The target was DNA primase from Bacteroidales.

Target sequence: MGMTVIDLDIKNLPLEDFMKAMGFEPINRNNNLLTYESPYSANGNIVVDTDANGWYDKAQPEKMYGGIYDLAYEIIGSANKSELNLFIASEMKKVRDVKMYHVTANAPERKQELPQRKRGMRL

Starting antibody Fv, with the heavy chain (HC) and light chain (LC) each numbered sequentially: VH: QVQLQQPGAELVKPGASVRLSCKASGYISLFVWIYWVRQRPGQGLQSIGGIYVRNDETNFNERFKTKATLTVDKSSSIAYLQLNSLTSEDSAVYYCTRALKVDYGFIFLYWGQGTLVTVSA VL: DIQMTQTTSSLSASLGDRVTISCRASQDISNRLNWYQQKPDGTVKLLIYYASSLDSGVSSRFSGSGSGTDYSLTIKNLEQEDIATYFCQQAYSTPATFGGGTKLEIK

Backbone model:
């Protein structure tokens, strides 16, 4: 057998690791909230909530948010599930031992649980 | 809705150079490869090489390393393949494709329509 | 370089048939084998990646199988739109290499 096996649930992979794999480090840290330069928008920022494992766009937090699949969609501009899975897995191999295999998972859930912004927290 | 736009045809003389363009719809993602594959008449597909948009890293089929130059203009979302010292054996359809590299291999997810290059004396 | 061989260069079949297209690699490629469809107008699209994973939006009439050096693409319930040339490609090492193609015609 020469098959590569992914033994991780992609939707639950840590967003901090995904950002690091793509070559981003936080530019600010406030407890569990990490601010990064945007991987999809020049001069933009995103916030990763490491407790919720979610993210949101700092400028448009109510429109651009979600989990790892939602972030990958914003980065590569494709809703193609095969491309999203392959992109996420290939990046994550840079920071984790990931085995690739056939992905028979259901369609991505509409959104992972929204990253909850703390009351009174702004953008 | 990834689309790669290529001009339909180019006519060139032996010994000349040509620069083929591949324009990505909207903006070009930084985290993909733009790869080039050619098909000579009645033949199969032959990989030329690719360029990683973010850092201009290249990966070449050794047979084309001196024949071809790869560039990407991120601001215009256009990738280029330049071919030098053309001969009739370079007459082919040249495809650009959006690729992901996984480990040491490539998966070619979206293809342009191809540019027919004709090299004629 | 890893050589990819498709010994059948052309294949004729009837609508509704099941056909199988074979591809052999010159060494074990650990299921890093992709299949592409090239329509008569030259348009190319990915069908199968990693030997048997169906690309998103591709009809379930297509399936891939195999391991090691020997791989197959199966098309069931052939339709007119399946008239095309089918290429395998190894994604195990650089340079990427393709089989010679199998042209499918429908009688």
């Amino acid at each position: 057998m020469g098959m590569t096996v992914i033994d991780l649930d992609i939707k639950n992979l840590p967003l901090e690791d995904f950002m690091k794999a793509m070559g981003f480090e936080p530019i600010n840290r406030n407890n569990n909230l990490l601010t990064y330069e945007s991987p999809y928008s020049a001069n933009g920022n995103i916030v990763v909530d490491t407790d919720a494992n979610g993210w949101y766009d700092k400028a448009q937090p109510e429109k651009m948010y979600g989990g790892i699949y939602d972030l990958a969609y914003e980065i590569i501009g494709s809703a193609n599930k095969s491309e999203l899975n392959l992109f996420i897995a290939s990046e994550m191999k840079k920071v984790r031992d990931v085995k690739m295999y056939h992905v028979t998972a259901n369609a991505p859930e509409r959104k992972q649980e929204l990253p909850q912004r703390k009351r009174g927290m702004r953008l | 809705q990834v689309q790669l736009q290529q001009p339909g045809a180019e006519l060139v003389k032996p010994g000349a150079s040509v620069r083929l363009s591949c324009k990505a719809s909207g903006y070009i993602s930084l985290f993909v490869w733009i790869y080039w594959v050619r098909q000579r008449p009645g033949q199969g597909l032959q990989s030329i090489g690719g360029i990683y948009v973010r850092n201009d890293e290249t990966n070449f089929n050794e047979r084309f390393k001196t024949k071809a130059t790869l560039t990407v203009d991120k601001s215009s979302s256009i990738a280029y393949l330049q071919l030098n010292s053309l001969t009739s054996e370079d007459s082919a359809v040249y495809y650009c494709t959006r690729a992901l590299k996984v480990d040491y291999g490539f998966i070619f997810l979206y293809w342009g329509q191809g540019t027919l290059v004709t090299v004629s004396a | 370089d890893i050589q990819m061989t498709q010994t059948t260069s052309s294949l004729s079949a009837s609508l509704g048939d099941r056909v199988t297209i074979s591809c052999r690699a010159s060494q074990d490629i650990s299921n890093r084998l992709n299949w592409y469809q090239q329509k008569p107008d030259g348009t190319v699209k990915l069908l199968i990646y990693y030997a048997s994973s169906l690309d998103s939006g591709v009809s379930s009439r297509f399936s891939g199988s195999g391991s090691g050096t020997d791989y197959s693409l199966t098309i069931k319930n052939l339709e007119q739109e399946d008239i095309a040339t089918y290429f395998c490609q190894q994604a195990y090492s650089t340079p990427a290499t393709f089989g010679g193609g199998t042209k499918l015609e429908i009688k």

All structures and binding outcomes given here were computed, with no experimental measurements behind them.

## Step 1: HC L30→R

The HC L30→R variant was predicted to bind the target better than the starting design. In CDR-H1, the leucine had made no stable contact, whereas the arginine hydrogen-bonded to the backbone of target P39. Its length and polar tip probably let it reach this loop, although the binding pose also shifted. The variant became the template, the design to which further mutations were applied.

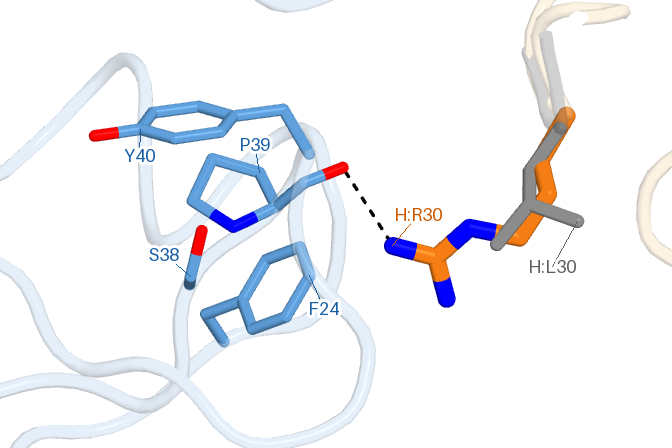
HC L30→R near target F24, S38, P39 and Y40, with the old side chain in gray, the new one in orange and target residues in blue. Dashes in these pictures mark polar contacts in a single prediction; a bond that most other predictions lack is treated as absent in the text.

## Step 2: LC N31→V

LC N31→V gave a probable improvement in modelled binding. In the template, this CDR-L1 asparagine had no consistent partner, while the valine rested against target H102. A small nonpolar side chain may suit the histidine ring better than an amide that prefers water. The mutation was carried forward.

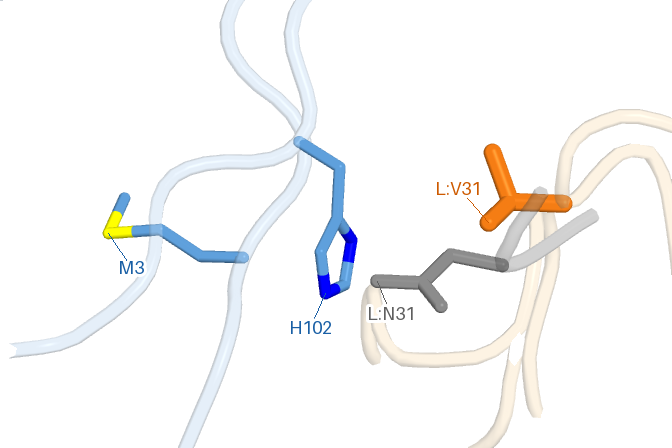
LC N31→V near target M3 and H102.

## Step 3: HC Y52→F/L100→K

For predicted binding, HC Y52→F/L100→K was strongly detrimental. HC Y52 in CDR-H2 had only grazed target E91 and K94, while HC L100 in CDR-H3 had packed against the helical target residues L86 and F87. The variant could not be placed reliably on the target, so its contacts were unknown. Forcing a charged lysine against this hydrophobic patch was a plausible cause, but the two mutations were not separated. Neither was kept.

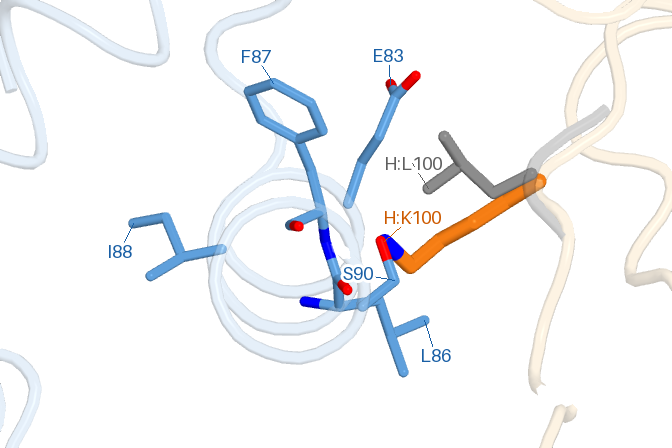
HC L100→K, with the variant overlaid on the template's pose, near target E83, L86, F87 and S90.

## Step 4: HC Y27→D/Y110→F

The HC Y27→D/Y110→F variant was predicted to be a far worse binder than the template. HC Y27 in CDR-H1 had hydrogen-bonded to the backbone of target E74 and I75, but the aspartate merely brushed target Y40, S41 and A42. In CDR-H3, removing the HC Y110 hydroxyl replaced hydrogen bonds to target S78 and E83 with packing against S78. Either mutation could have caused the decline, which a new contact between HC V102 and target M100 did not offset. The template was unchanged.

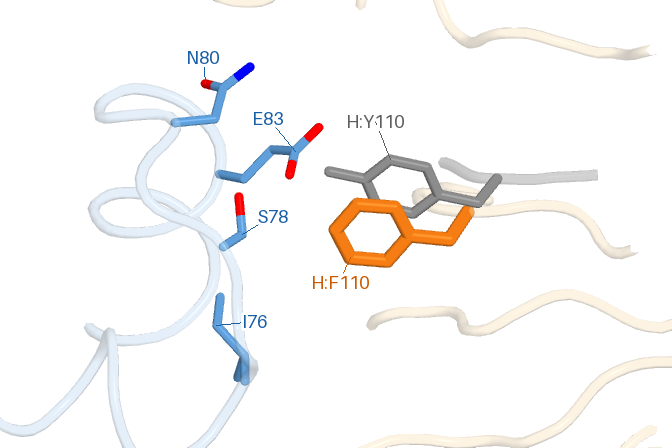
HC Y110→F near target I76, S78, N80 and E83.

## Step 5: LC S56→D

LC S56→D brought a probable gain in computed binding. The CDR-L2 serine had used its backbone to hydrogen-bond to target S82. The aspartate kept this bond, packed against target N80 and K81, and added a hydrogen bond to the K81 backbone. Its carboxylate probably suited this junction of loop and helix, since backbone NH groups at the start of a helix often lack partners. HC V102 also gained contact with target M100. The mutation joined the template.

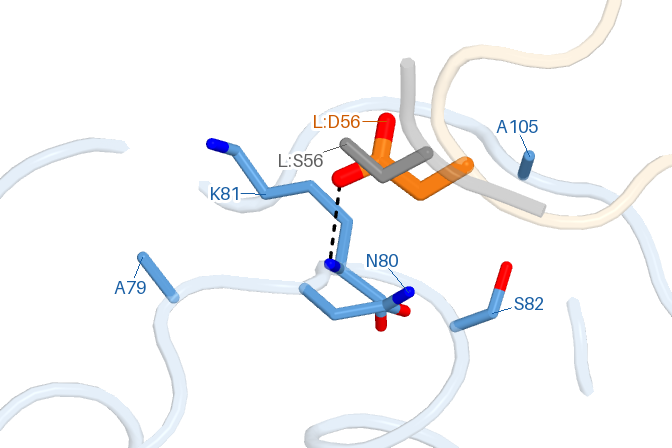
LC S56→D near target A79, N80, K81 and S82.

## Step 6: HC V32→H

For modelled binding, HC V32→H was detrimental. The CDR-H1 valine had made only marginal contact with target E83, and the histidine formed a hydrogen bond to the backbone of target I76. These contacts did not explain the loss, though accommodating a larger, polar ring may have cost more than the bond returned. Valine was retained.

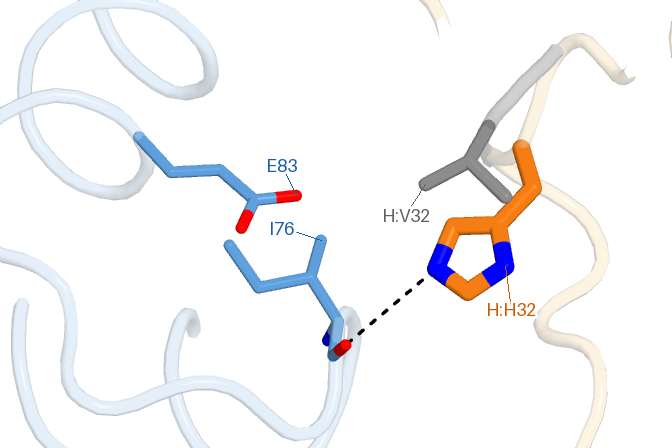
HC V32→H near target I76 and E83.

## Step 7: HC L109→F/LC D55→F

The HC L109→F/LC D55→F variant was a better predicted binder than the template. In CDR-H3, HC L109 had packed against target E83, and the phenylalanine reached target L86 as well. In CDR-L2, LC F55 lay against target N80 and S82, to which the aspartate had hydrogen-bonded, and the LC D56 backbone gained a bond to target N80. Broader aromatic packing may have outweighed the lost polar contacts, but neither mutation could be credited alone. Both were carried forward.

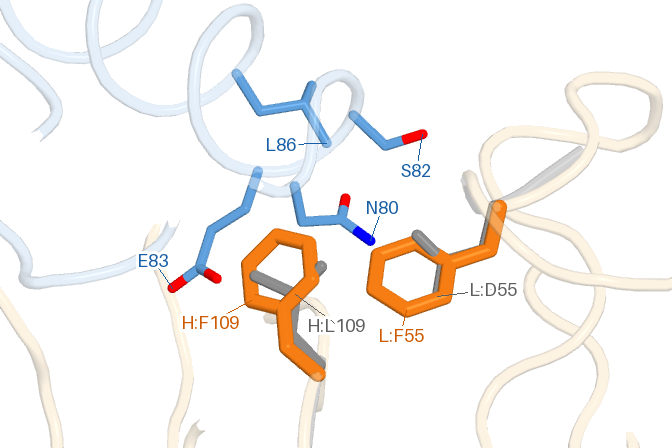
HC L109→F/LC D55→F near target N80, S82, E83 and L86.

## Step 8: HC S29→G

HC S29→G caused a probable impairment of modelled binding. The CDR-H1 serine had hydrogen-bonded to the backbone of target I75 and packed against target I76, whereas glycine scarcely reached I75. The bonds from HC Y27 and HC R30 to the backbones of target E74 and P39 also disappeared, suggesting that the more flexible glycine loosened the loop. HC R54 no longer sat near the like-charged target K94, but any relief was insufficient. The mutation was dropped.

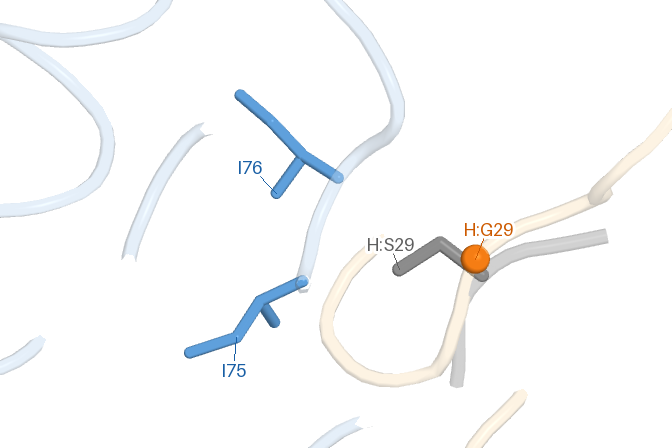
HC S29→G near target I75 and I76.

## Step 9: LC D56→E

For predicted binding, LC D56→E was about neutral. Glutamate preserved the hydrogen bonds to target N80, K81 and S82 and the packing against K81, losing only the packing against N80. The site appeared to accept an acidic side chain of either length. The template kept aspartate.

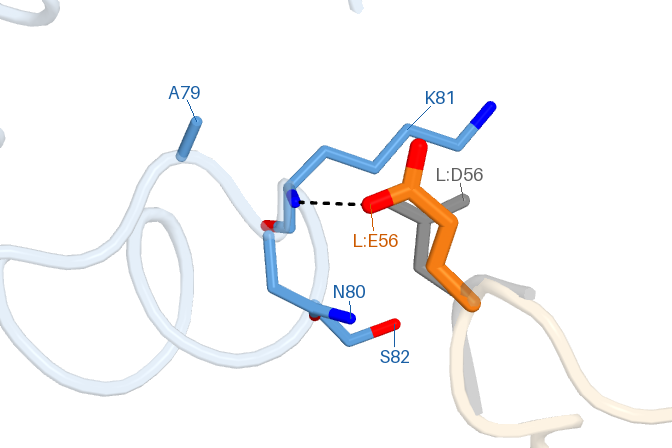
LC D56→E near target A79, N80, K81 and S82.

## Step 10: HC R98→T/LC F55→Y

The HC R98→T/LC F55→Y variant was computed to bind less well than the template. HC R98 in CDR-H3 had formed a salt bridge with target E83 and a hydrogen bond to the backbone of target I76, and the short, uncharged threonine made neither. LC Y55 packed against target N80 and S82, as phenylalanine had. Elsewhere, HC Y110 gained packing with target E83, and LC V31 with target H102. Loss of the arginine was the likelier cause, though it was not tested alone. Both mutations were discarded.

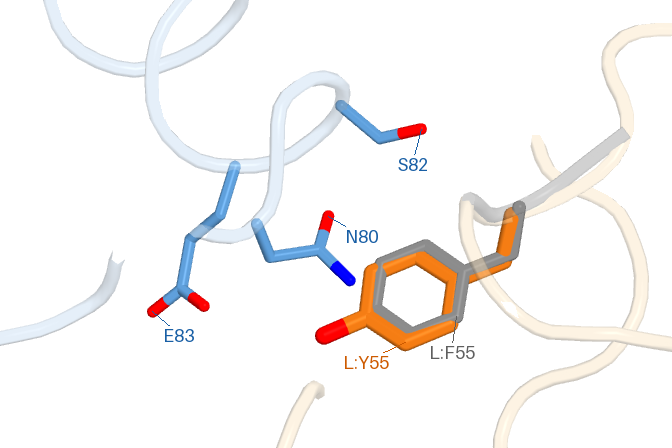
LC F55→Y near target N80, S82 and E83.

## Step 11: HC D103→T

HC D103→T produced a large impairment in predicted binding. The CDR-H3 aspartate had packed against target K93 and formed a salt bridge with it, while threonine made only glancing contact. LC Y50 also lost its packing and backbone hydrogen bond with target T4, and HC R54 was no longer close to target K94. The charge pair therefore seemed to help position the wider interface. Aspartate stayed in the template.

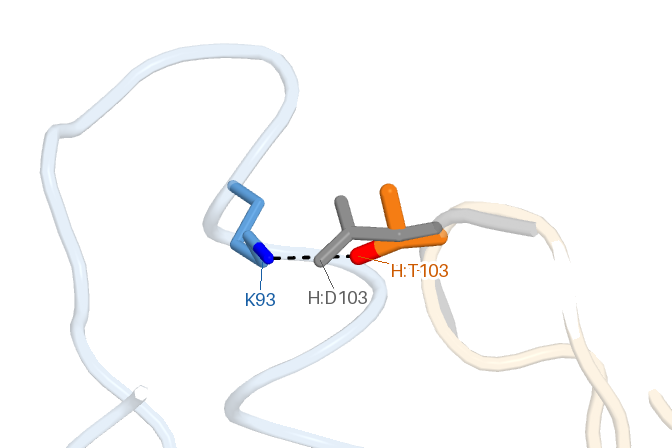
HC D103→T near target K93.

## Step 12: LC L54→I

For computed binding, LC L54→I was essentially neutral. Both residues only skimmed target S82, so exchanging these similar hydrophobic side chains in CDR-L2 probably altered little at the interface. The template kept leucine.

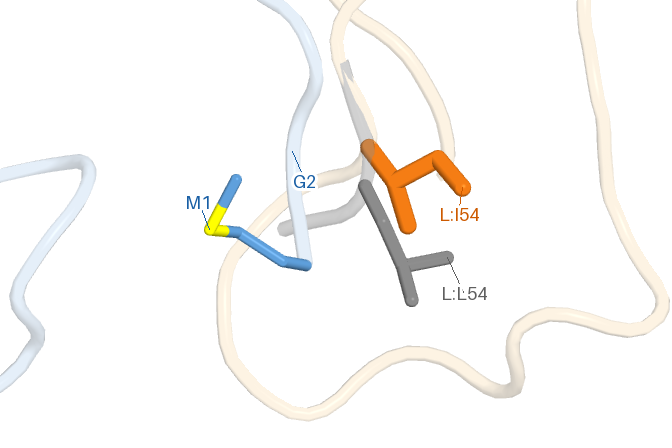
LC L54→I near target M1 and G2.

## Step 13: HC L100→G

The HC L100→G variant was a worse predicted binder than the template. The leucine had covered target L86 and F87, whereas glycine held no lasting contact, which pointed to a useful role for this hydrophobic packing. The decline was milder than in step 3, consistent with a charge costing more than a gap, although that step had a second mutation and an earlier template. Leucine was retained.

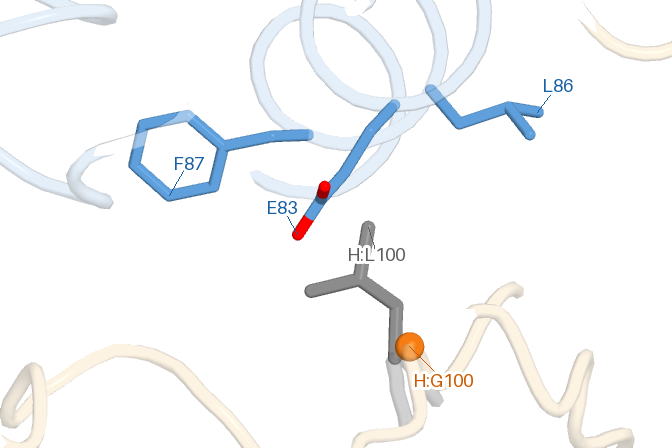
HC L100→G near target E83, L86 and F87.

## Step 14: HC Y27→I

HC Y27→I probably made little difference to modelled binding. The tyrosine's hydrogen bonds to the backbone of target E74 and I75 were lost, and isoleucine found no regular partner. Those bonds thus appeared dispensable, suggesting that the decline in step 4 came from the introduced aspartate, from HC Y110→F, or from both. The template was unchanged.

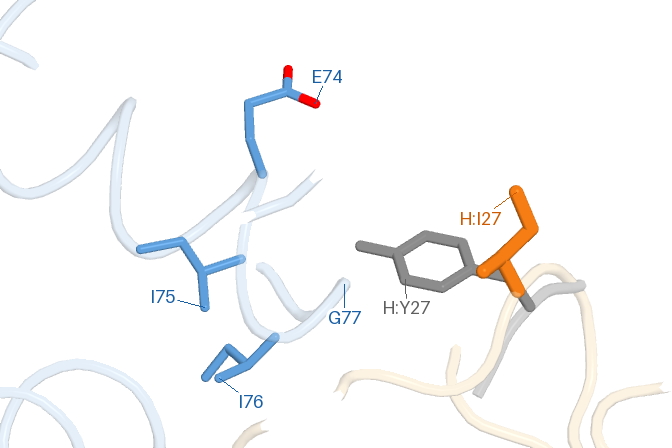
HC Y27→I near target E74, I75, I76 and G77.

## Final design and target preferences

The best design was the template established in step 7, carrying HC L30→R/L109→F and LC N31→V/D55→F/S56→D. It was predicted to bind far better than the starting Fv, and its interface was modelled with confidence.

Final sequence: VH: QVQLQQPGAELVKPGASVRLSCKASGYISRFVWIYWVRQRPGQGLQSIGGIYVRNDETNFNERFKTKATLTVDKSSSIAYLQLNSLTSEDSAVYYCTRALKVDYGFIFFYWGQGTLVTVSA VL: DIQMTQTTSSLSASLGDRVTISCRASQDISVRLNWYQQKPDGTVKLLIYYASSLFDGVSSRFSGSGSGTDYSLTIKNLEQEDIATYFCQQAYSTPATFGGGTKLEIK

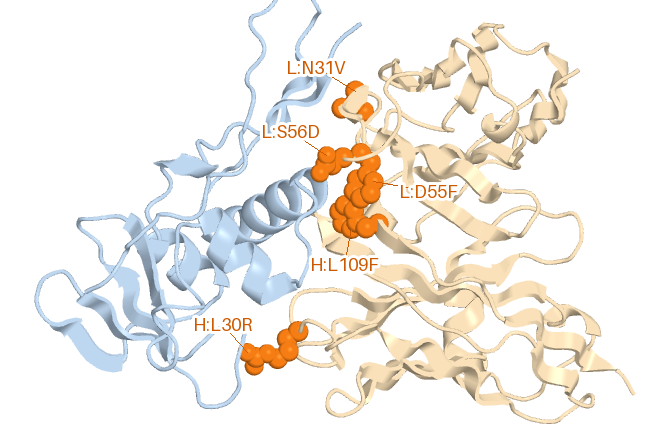
The final complex, with the target in pale blue, the binder in pale orange and side chains that differ from the start as orange spheres.

The predictions favored a CDR-H3 that combined hydrophobic packing with complementary charges along one target helix. HC L100, I107 and F109 together covered target L86 and F87, flanked by basic HC R98 at target E83 and acidic HC D103 at target K93. Single mutations supported the roles of HC L100 and D103, while the evidence for HC R98, F109 and the Y110 hydroxyl came from paired mutations.

Around this core, the predictions favored side chains that hydrogen-bonded to the target backbone: a small polar residue at HC 29, arginine at HC 30 and either acid at LC 56. Valine was preferred to asparagine at LC 31, and phenylalanine at LC 55 was favored together with HC F109. Aromatic HC F31 lay against target M22, F24, I75 and F87, but was never varied. HC 27 and LC 54 both tolerated isoleucine.

The predictions disfavored glycine at HC 29 or HC 100, histidine at HC 32 and, especially, replacing the acid at HC 103 with threonine. Less directly, they argued against placing a charge on the hydrophobic patch or removing the polar partners of target E83.